Designing a minibinder against the X-box domain of yeast phospholipase C

A phenylalanine in a loop is the most distinctive residue of this site, with a leucine beside it and a more polar patch nearby. The target is the PI-PLC X-box domain of 1-phosphatidylinositol 4,5-bisphosphate phosphodiesterase 1 from Saccharomyces cerevisiae, and the binder is an 89-residue minibinder. All structures and outcomes here come from computation, with nothing measured in an assay.

Target sequence: YSKPLNHYFIASSHNTYLLGKQIAETPSVEGYIQVLQQGCRCVEIDIWDGENGPVVCHGFLTSAIPLKTVIRVIKKYAFITSPYPLIISLEINCNKDNQKLASLIMREVLAEQLYFVGTRTDKLPSPRELKHKILLKSK

Starting binder: MAGLSPEAIKQLGALVLEEAEKAGSIEAYVEQPESPKQILSQMRARALKSGIVSDEALYELYEAIKALGDVEKSKELLRELYREGKKAQ

In silico complex, binder last:
């Protein structure tokens, strides 16, 4: 039932006109909160396999945070300082089962805020048309 | 072997042997990953859970897989580690 994460990705050429002024890599929950409070419109998430599902790590040996925890924090803080769309830049290192779980987590937590592209198009709406939307981009 | 130290080969070989036997064969274990990143993710998860691979050895594996940059060469490295684990039994 769940769709692969690539159904939610924007094309790399499309992200240029969104011009996220900051790309933030934050390995902790507090780090994500801080950059979102500062008005950052692009955050980076590196997804790895964890013992109990997908996890987020910034480095190969850094401590891991459950993906659901990170996504909940991002949802909570995404629009406190800006109505502009938020881009989540994903590096997908996990296996297929955890990719399916990651897709489910993103859809369930982000819900109506997750921008669904379905079929690729040559035109992406303007940032104003995407107010309060969250877009996924692959790294 | 891909720049791995003798201690890393010993530890990673033991891990790969254990995981291959759980999967039923070394081929069953290496078949599932589709990229070097997935190989690293799988080995990282198994190493952390096992407790038999030091952080140093795991980092050596990371550097080796990154340097290979190729999923089939990375799988062959796992097969070589498996053979080392078998020899050490």
């Amino acid at each position: 039932y769940s769709k692969p994460l690539n159904h939610y990705f924007i094309a790399s050429s499309h992200n240029t006109y969104l011009l996220g002024k900051q790309i933030a890599e934050t390995p902790s929950v507090e780090g994500y909160i801080q950059v979102l409070q500062q008005g950052c419109r692009c955050v980076e998430i590196d997804i790895w396999d964890g013992e109990n599902g997908p996890v987020v790590c910034h480095g190969f040996l850094t401590s891991a945070i459950p993906l659901k925890t990170v996504i909940r924090v991002i949802k909570k803080y995404a629009f406190i300082t800006s109505p502009y769309p938020l881009i989540i830049s994903l590096e997908i290192n996990c296996n297929k089962d955890n990719q399916k779980l990651a897709s489910l987590i993103m859809r369930e937590v982000l819900a109506e805020q997750l921008y669904f592209v379905g079929t690729r198009t040559d035109k992406l709406p303007s940032p104003r048309e995407l107010k309060h939307k969250i877009l996924l981009k692959s790294k | 072997m891909a720049g791995l130290s003798p201690e890393a080969i010993k530890q990673l070989g033991a891990l790969v042997l254990e995981e291959a036997e759980k999967a039923g064969s070394i081929e069953a274990y290496v078949e599932q990953p589709e990229s070097p990143k997935q190989i690293l993710s799988q080995m990282r998860a198994r190493a952390l859970k096992s407790g038999i691979v030091s952080d140093e050895a795991l980092y050596e594996l990371y550097e080796a897989i990154k340097a290979l940059g190729d999923v089939e060469k990375s799988k062959e490295l796992l097969r070589e580690l498996y053979r080392e684990g078998k020899k050490a039994q």

At the start, binder residues Leu40, Arg44, Leu58 and Tyr62 gather around that phenylalanine, the target's Phe60, and Leu58 also meets the target's Leu61. From the binder's helix 3, Lys37, Ser41 and Ala45 face the target patch formed by Trp48, Asp49 and Asn93. The binder's Glu34 makes a salt bridge with the target's Lys96.

1. If the binder is given Q42H, it is predicted to bind the target about as well as before. Gln42, on helix 3, only grazes the target's Asp49, and histidine does the same. Elsewhere, the binder's Glu34 loses its packing against the target's Lys96, and its Ser41 loses a hydrogen bond to the target's Asn93 backbone, apparently at little cost. The starting design stays.

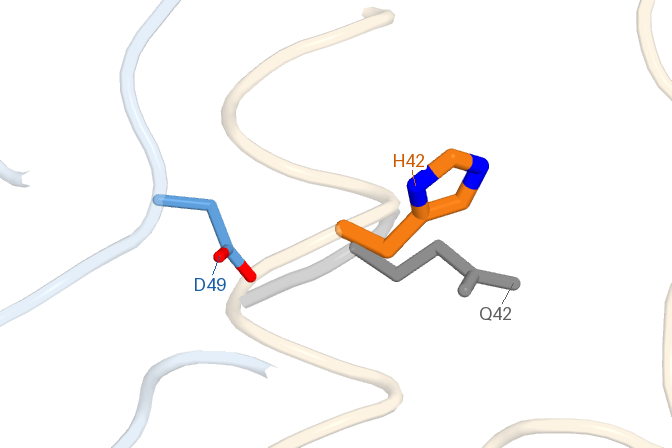
Q42H beside the target's Asp49, with the old side chain in gray, the new one in orange and the target residue in blue. These views use one predicted model apiece and draw its polar contacts as dashes; some don't hold up in repeat predictions, and the text doesn't count them.

2. If D55W were made, predicted binding would be compromised. Asp55, on helix 4, lies at the edge of the interface, just brushing the target's Leu61. The tryptophan candidate cannot be placed reliably on the target, so there are no new contacts to inspect. Its large ring may be hard to accommodate here, and the mutation is dropped.

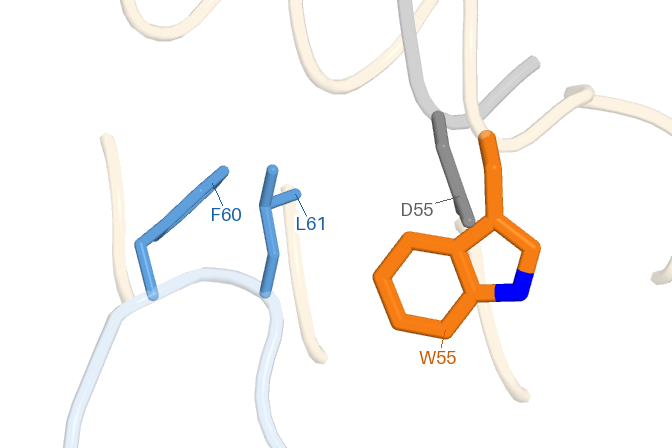
D55W with the target's Phe60 and Leu61.

3. What D55Y does to predicted binding, relative to the best design so far, is essentially nothing. Tyrosine makes the same marginal contact with the target's Leu61 as aspartate. The position can evidently hold an aromatic ring, which suggests that tryptophan's trouble lies in its particular size or shape. Asp55 stays.

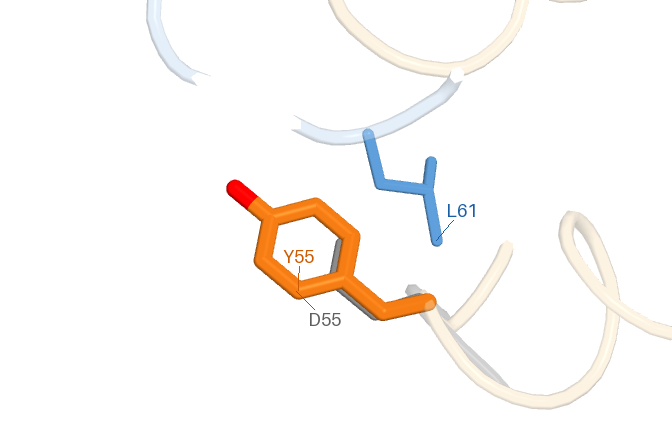
D55Y next to the target's Leu61.

4. Given L40E, the binder is expected to bind the target worse. Leu40, on helix 3, rests against the target's Phe60, and with glutamate there is no dependable model of the complex. A likely reason is that a carboxylate is costly to take out of water and gains little from an aromatic ring. Leucine is retained.

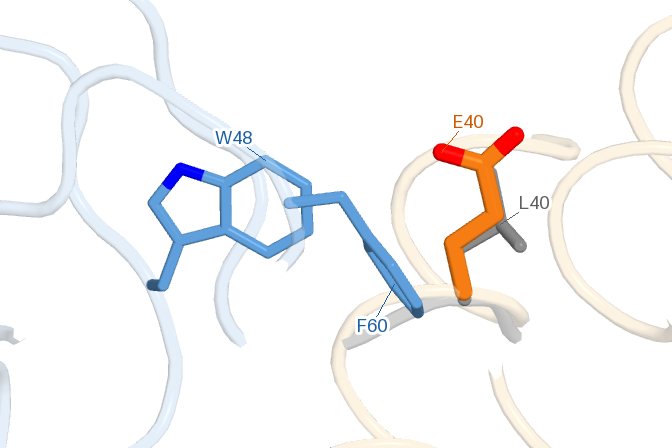
L40E with the target's Trp48 and Phe60.

5. If Y59E were made, computed binding would be improved. Tyr59, on helix 4, hardly reaches the target's Leu61, whereas glutamate settles against it. The methylene groups of glutamate may supply that contact while its charged tip stays in water. This candidate becomes the best design so far.

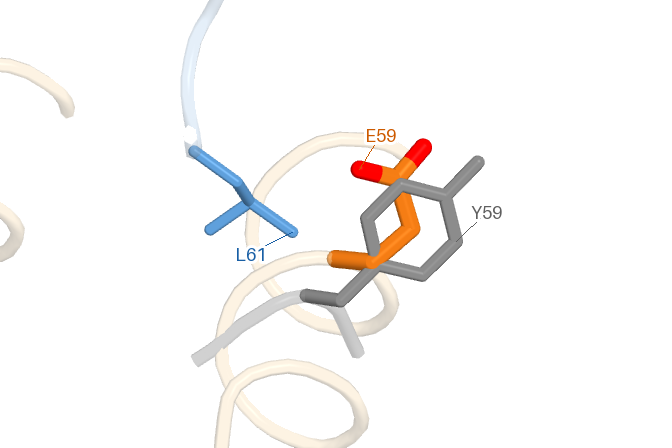
Y59E beside the target's Leu61.

6. What Y62M does to predicted binding is reduce it. Tyr62, on helix 4, lies against the target's Phe60, and so does methionine, so the contacts alone do not explain the loss. A flat, rigid ring may partner phenylalanine better than a flexible chain does. Tyrosine stays.

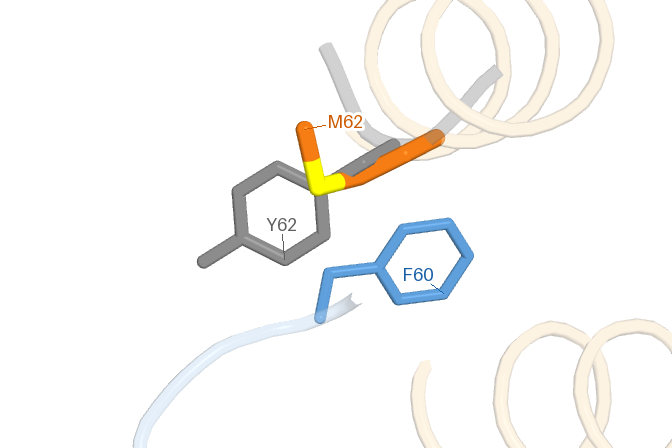
Y62M and the target's Phe60.

7. If the binder is given L58V, it is predicted to bind far worse. Leu58 reaches from helix 4 to both Phe60 and Leu61 of the target, and the valine candidate has no trustworthy bound arrangement. Valine is hydrophobic too, but it is shorter and branches close to the backbone, so it probably cannot fill the same space. The mutation is discarded.

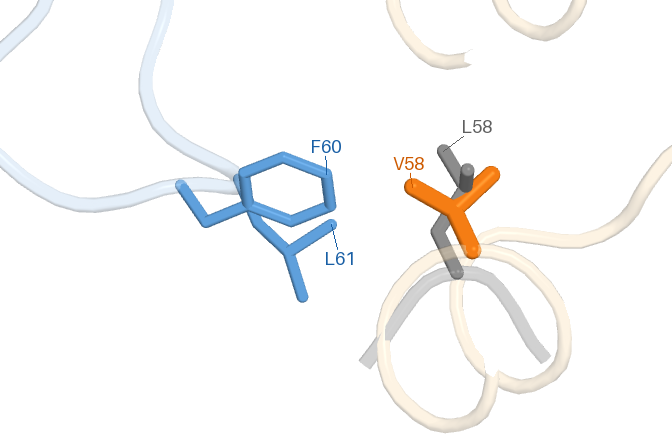
L58V with the target's Phe60 and Leu61.

8. With D55K, modelled binding would be slightly improved. In the design carrying Y59E, the binder's Asp55 already sits against the target's Leu61, and lysine keeps that contact. Its longer hydrocarbon stem may be a better neighbour for leucine. Although the binder's Ala45 loses its packing against the target's Asp49, D55K is carried forward.

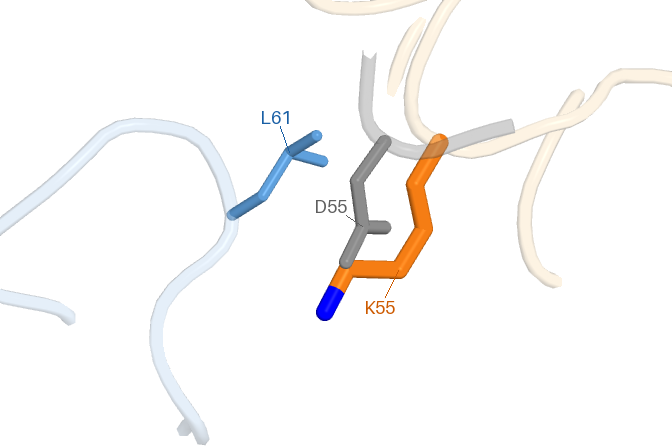
D55K next to the target's Leu61.

9. What L40Y+K49H+L58F does to predicted binding is reduce it sharply. Both binder leucines contact the target's Phe60 beforehand, while Lys49, on helix 3, only skims the target's Glu51. The new complex is too uncertain to interpret. Larger rings might crowd Phe60, but no single mutation can be blamed, and none is kept.

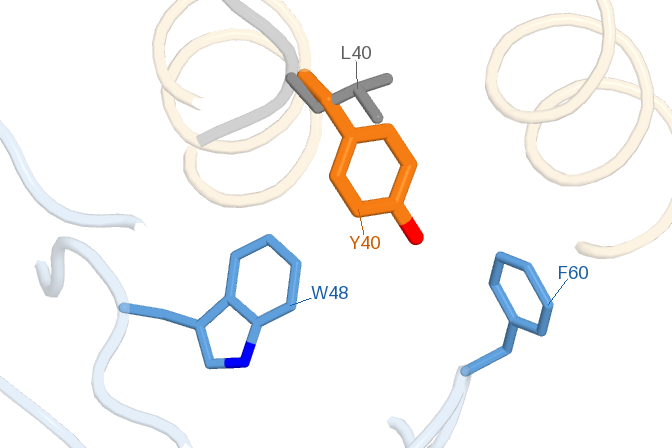
L40Y with the target's Trp48 and Phe60.

10. Given E34D, the binder is expected to bind much as before. Glu34, in a binder loop, both leans on the target's Lys96 and pairs with its charge. The shorter aspartate keeps only the salt bridge. Meanwhile, the binder's Ser41 regains its hydrogen bond to the target's Asn93 backbone, and its Lys49 comes against the target's Glu51. Either acid seems to serve, and Glu34 stays.

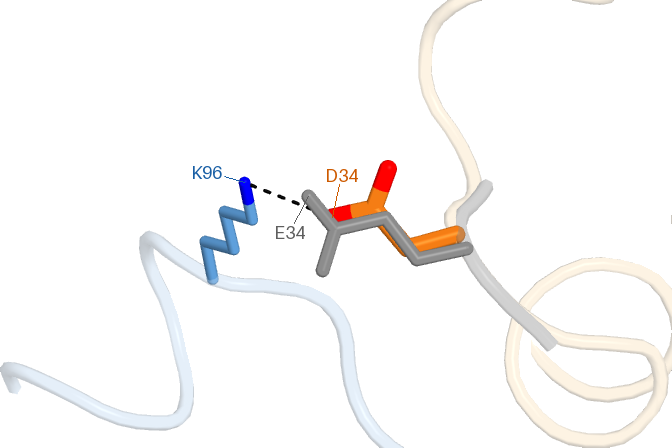
E34D beside the target's Lys96.

11. If S41V were made, predicted binding would be severely compromised. The binder's Ser41 nestles against the target's Trp48 and Asn93 and hydrogen bonds to both the backbone and the side chain of Asp49. With valine, no reliable placement emerges. Valine lacks the hydroxyl and adds bulk, and either could spoil a close polar fit. Serine is retained.

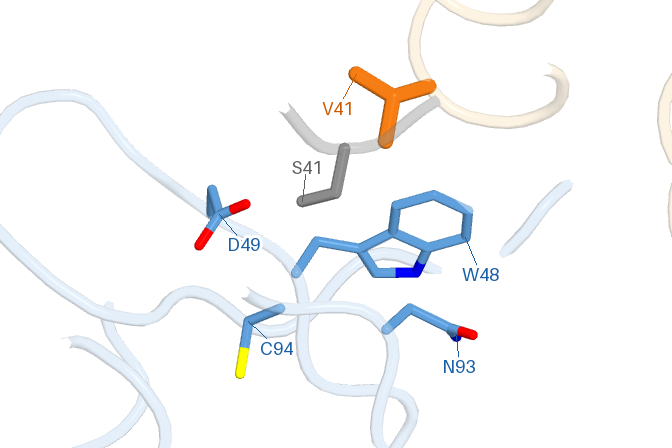
S41V among the target's Trp48, Asp49, Asn93 and Cys94.

12. The computed effect of E34M+S41Y+L58F on binding is a large reduction. These mutations remove the charge that pairs with the target's Lys96, replace the small serine at its Asp49 with a bulky ring, and enlarge the side chain facing its Phe60 and Leu61. The bound structure is uncertain, and the individual effects cannot be separated. The candidate is set aside.

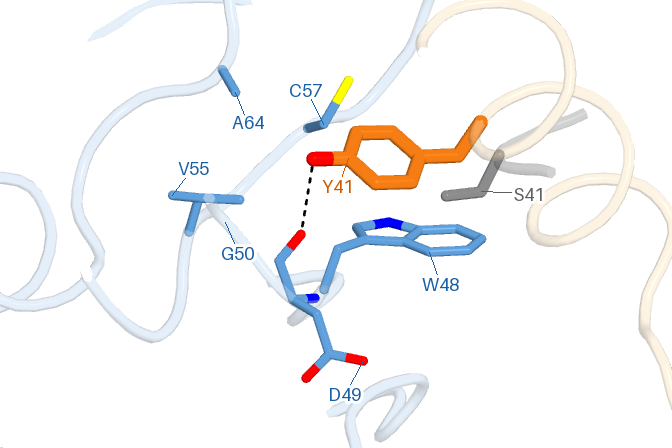
S41Y, with the old binder laid onto the new pose, near target residues including Trp48, Asp49 and Gly50.

13. If the binder is given Q38L, it is predicted to bind far worse. Gln38, on helix 3, makes only glancing contact with the target's Asn93, Cys94, Asn95 and Gln99, and the leucine candidate cannot be positioned with confidence. Such light contacts do not account for so large a loss. Possibly this amide-rich corner needs a polar neighbour, even one that sits loosely. Gln38 stays.

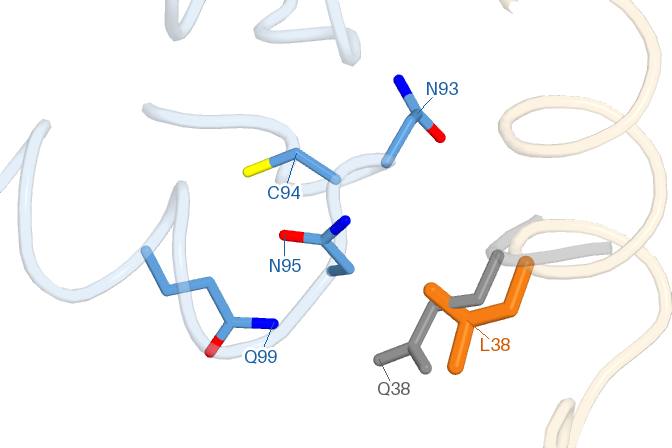
Q38L with the target's Asn93, Cys94, Asn95 and Gln99.

14. With L58M, modelled binding would be compromised. Methionine still reaches the target's Phe60 and Leu61, as leucine does, but the binder's Lys37 loses its contact with the target's Asn93. Taken with the valine result, this suggests that shape matters at position 58 as well as hydrophobicity. Leucine is kept.

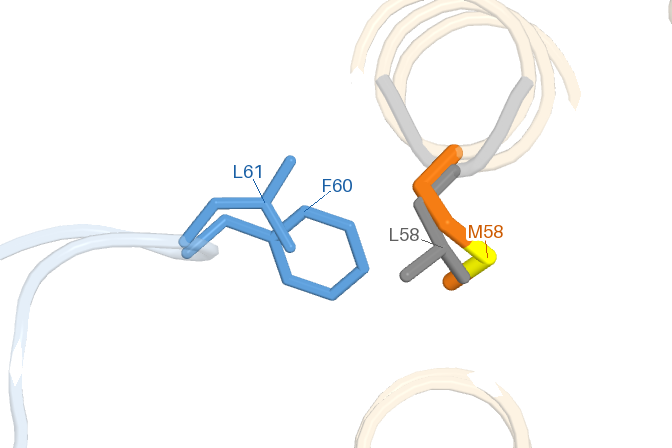
L58M beside the target's Phe60 and Leu61.

15. What A45L+R46Q+S50T does to predicted binding is improve it. All are on helix 3. Ala45 is only just in reach of the target's Asp49, whereas leucine lies along Asp49, Gly50 and Glu51, and the binder's Arg44 gains a hydrogen bond to the Asp49 backbone. Binder positions 46 and 50 make no consistent target contact before or after. That points toward Leu45, though this candidate alone cannot assign the credit. The whole set is carried forward.

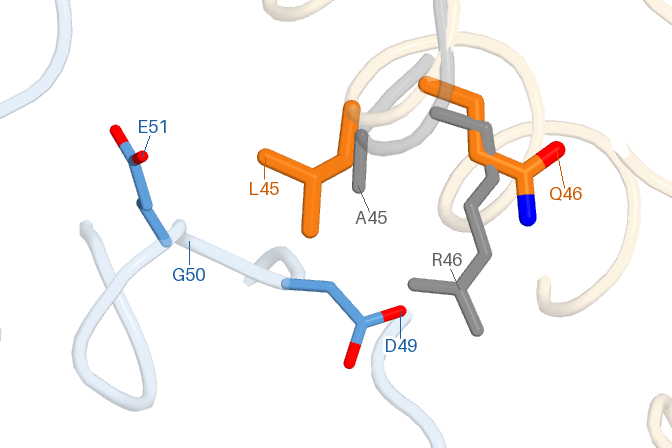
A45L and R46Q with the target's Asp49, Gly50 and Glu51.

16. Given L45A, the binder is expected to bind far worse. This reversal leaves Gln46 and Thr50 in place, so it isolates position 45. Alanine touches the target's Asp49 but no longer covers Gly50 or Glu51. The binder's Arg44 also loses contact with the target's Trp48, and a regained hydrogen bond from Ser41 to the target's Asn93 backbone does not compensate. Leucine probably helps by covering backbone and side-chain carbons, which even an acidic stretch offers. Leu45 stays.

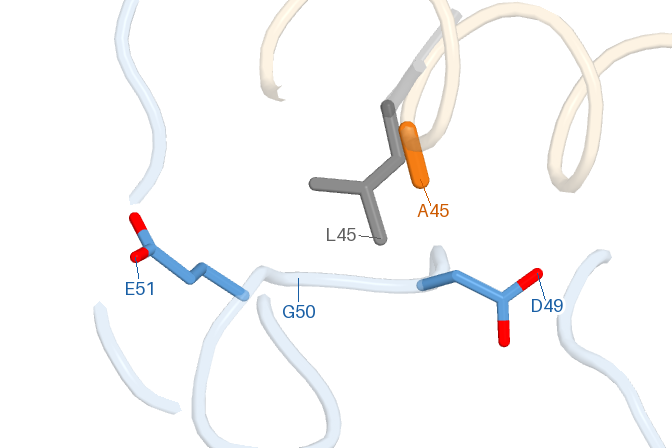
L45A with the target's Asp49, Gly50 and Glu51.

17. If Q42D+I52L+E59I were made, predicted binding would be about the same. Binder position 42 still only grazes the target's Asp49, loop position 52 still has no lasting target contact, and Ile59 meets the target's Leu61 as glutamate does. The binder's Arg44 gains a hydrogen bond to the target's Thr62 backbone, while losing its Trp48 contact and its bond to the Asp49 backbone. A negative charge at position 59 seems dispensable, although opposing effects could be cancelling. These mutations are not adopted.

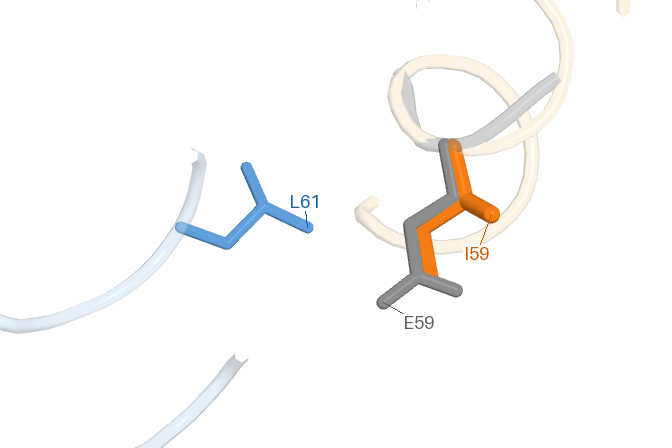
E59I next to the target's Leu61.

The best design overall carries A45L+R46Q+S50T+D55K+E59 in place of the original residues, the last of these from Y59E. It is predicted to bind far better than the starting design, and its interface is modelled with confidence.

Final binder: MAGLSPEAIKQLGALVLEEAEKAGSIEAYVEQPESPKQILSQMRLQALKTGIVSKEALEELYEAIKALGDVEKSKELLRELYREGKKAQ

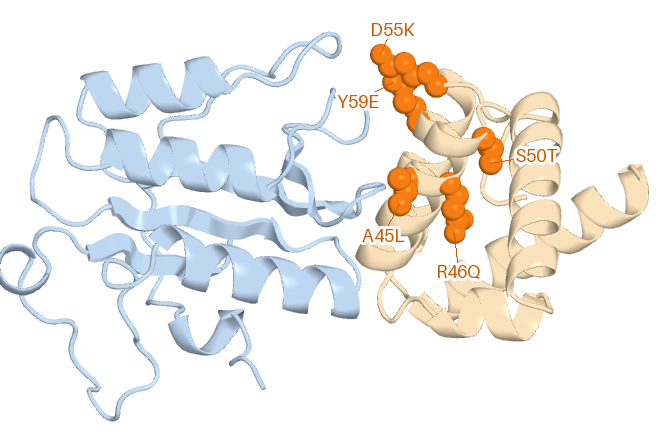
The whole final complex, with the target in pale blue, the binder in pale orange and the side chains that differ from the start as orange spheres.

The predictions favor a closely fitted hydrophobic surface around the target's Phe60 and Leu61, built from the binder's Leu40, Leu58 and Tyr62. At its edge, positions 55 and 59 are more forgiving, with lysine and glutamate both lying against Leu61.

Along the polar patch, they favor a small hydrogen-bonding serine at binder position 41, a polar glutamine at 38, and a leucine at 45 to cover the target's Asp49 to Glu51. The best design also keeps Arg44, which hydrogen bonds to the target's backbone but is never mutated here, and an acid at 34 for the target's Lys96, where glutamate and aspartate do about equally well.

On the same computed evidence, avoid glutamate at binder position 40, valine at 41, leucine at 38, alanine at 45, tryptophan at 55 and methionine at 62. Be wary of even conservative replacements for Leu58.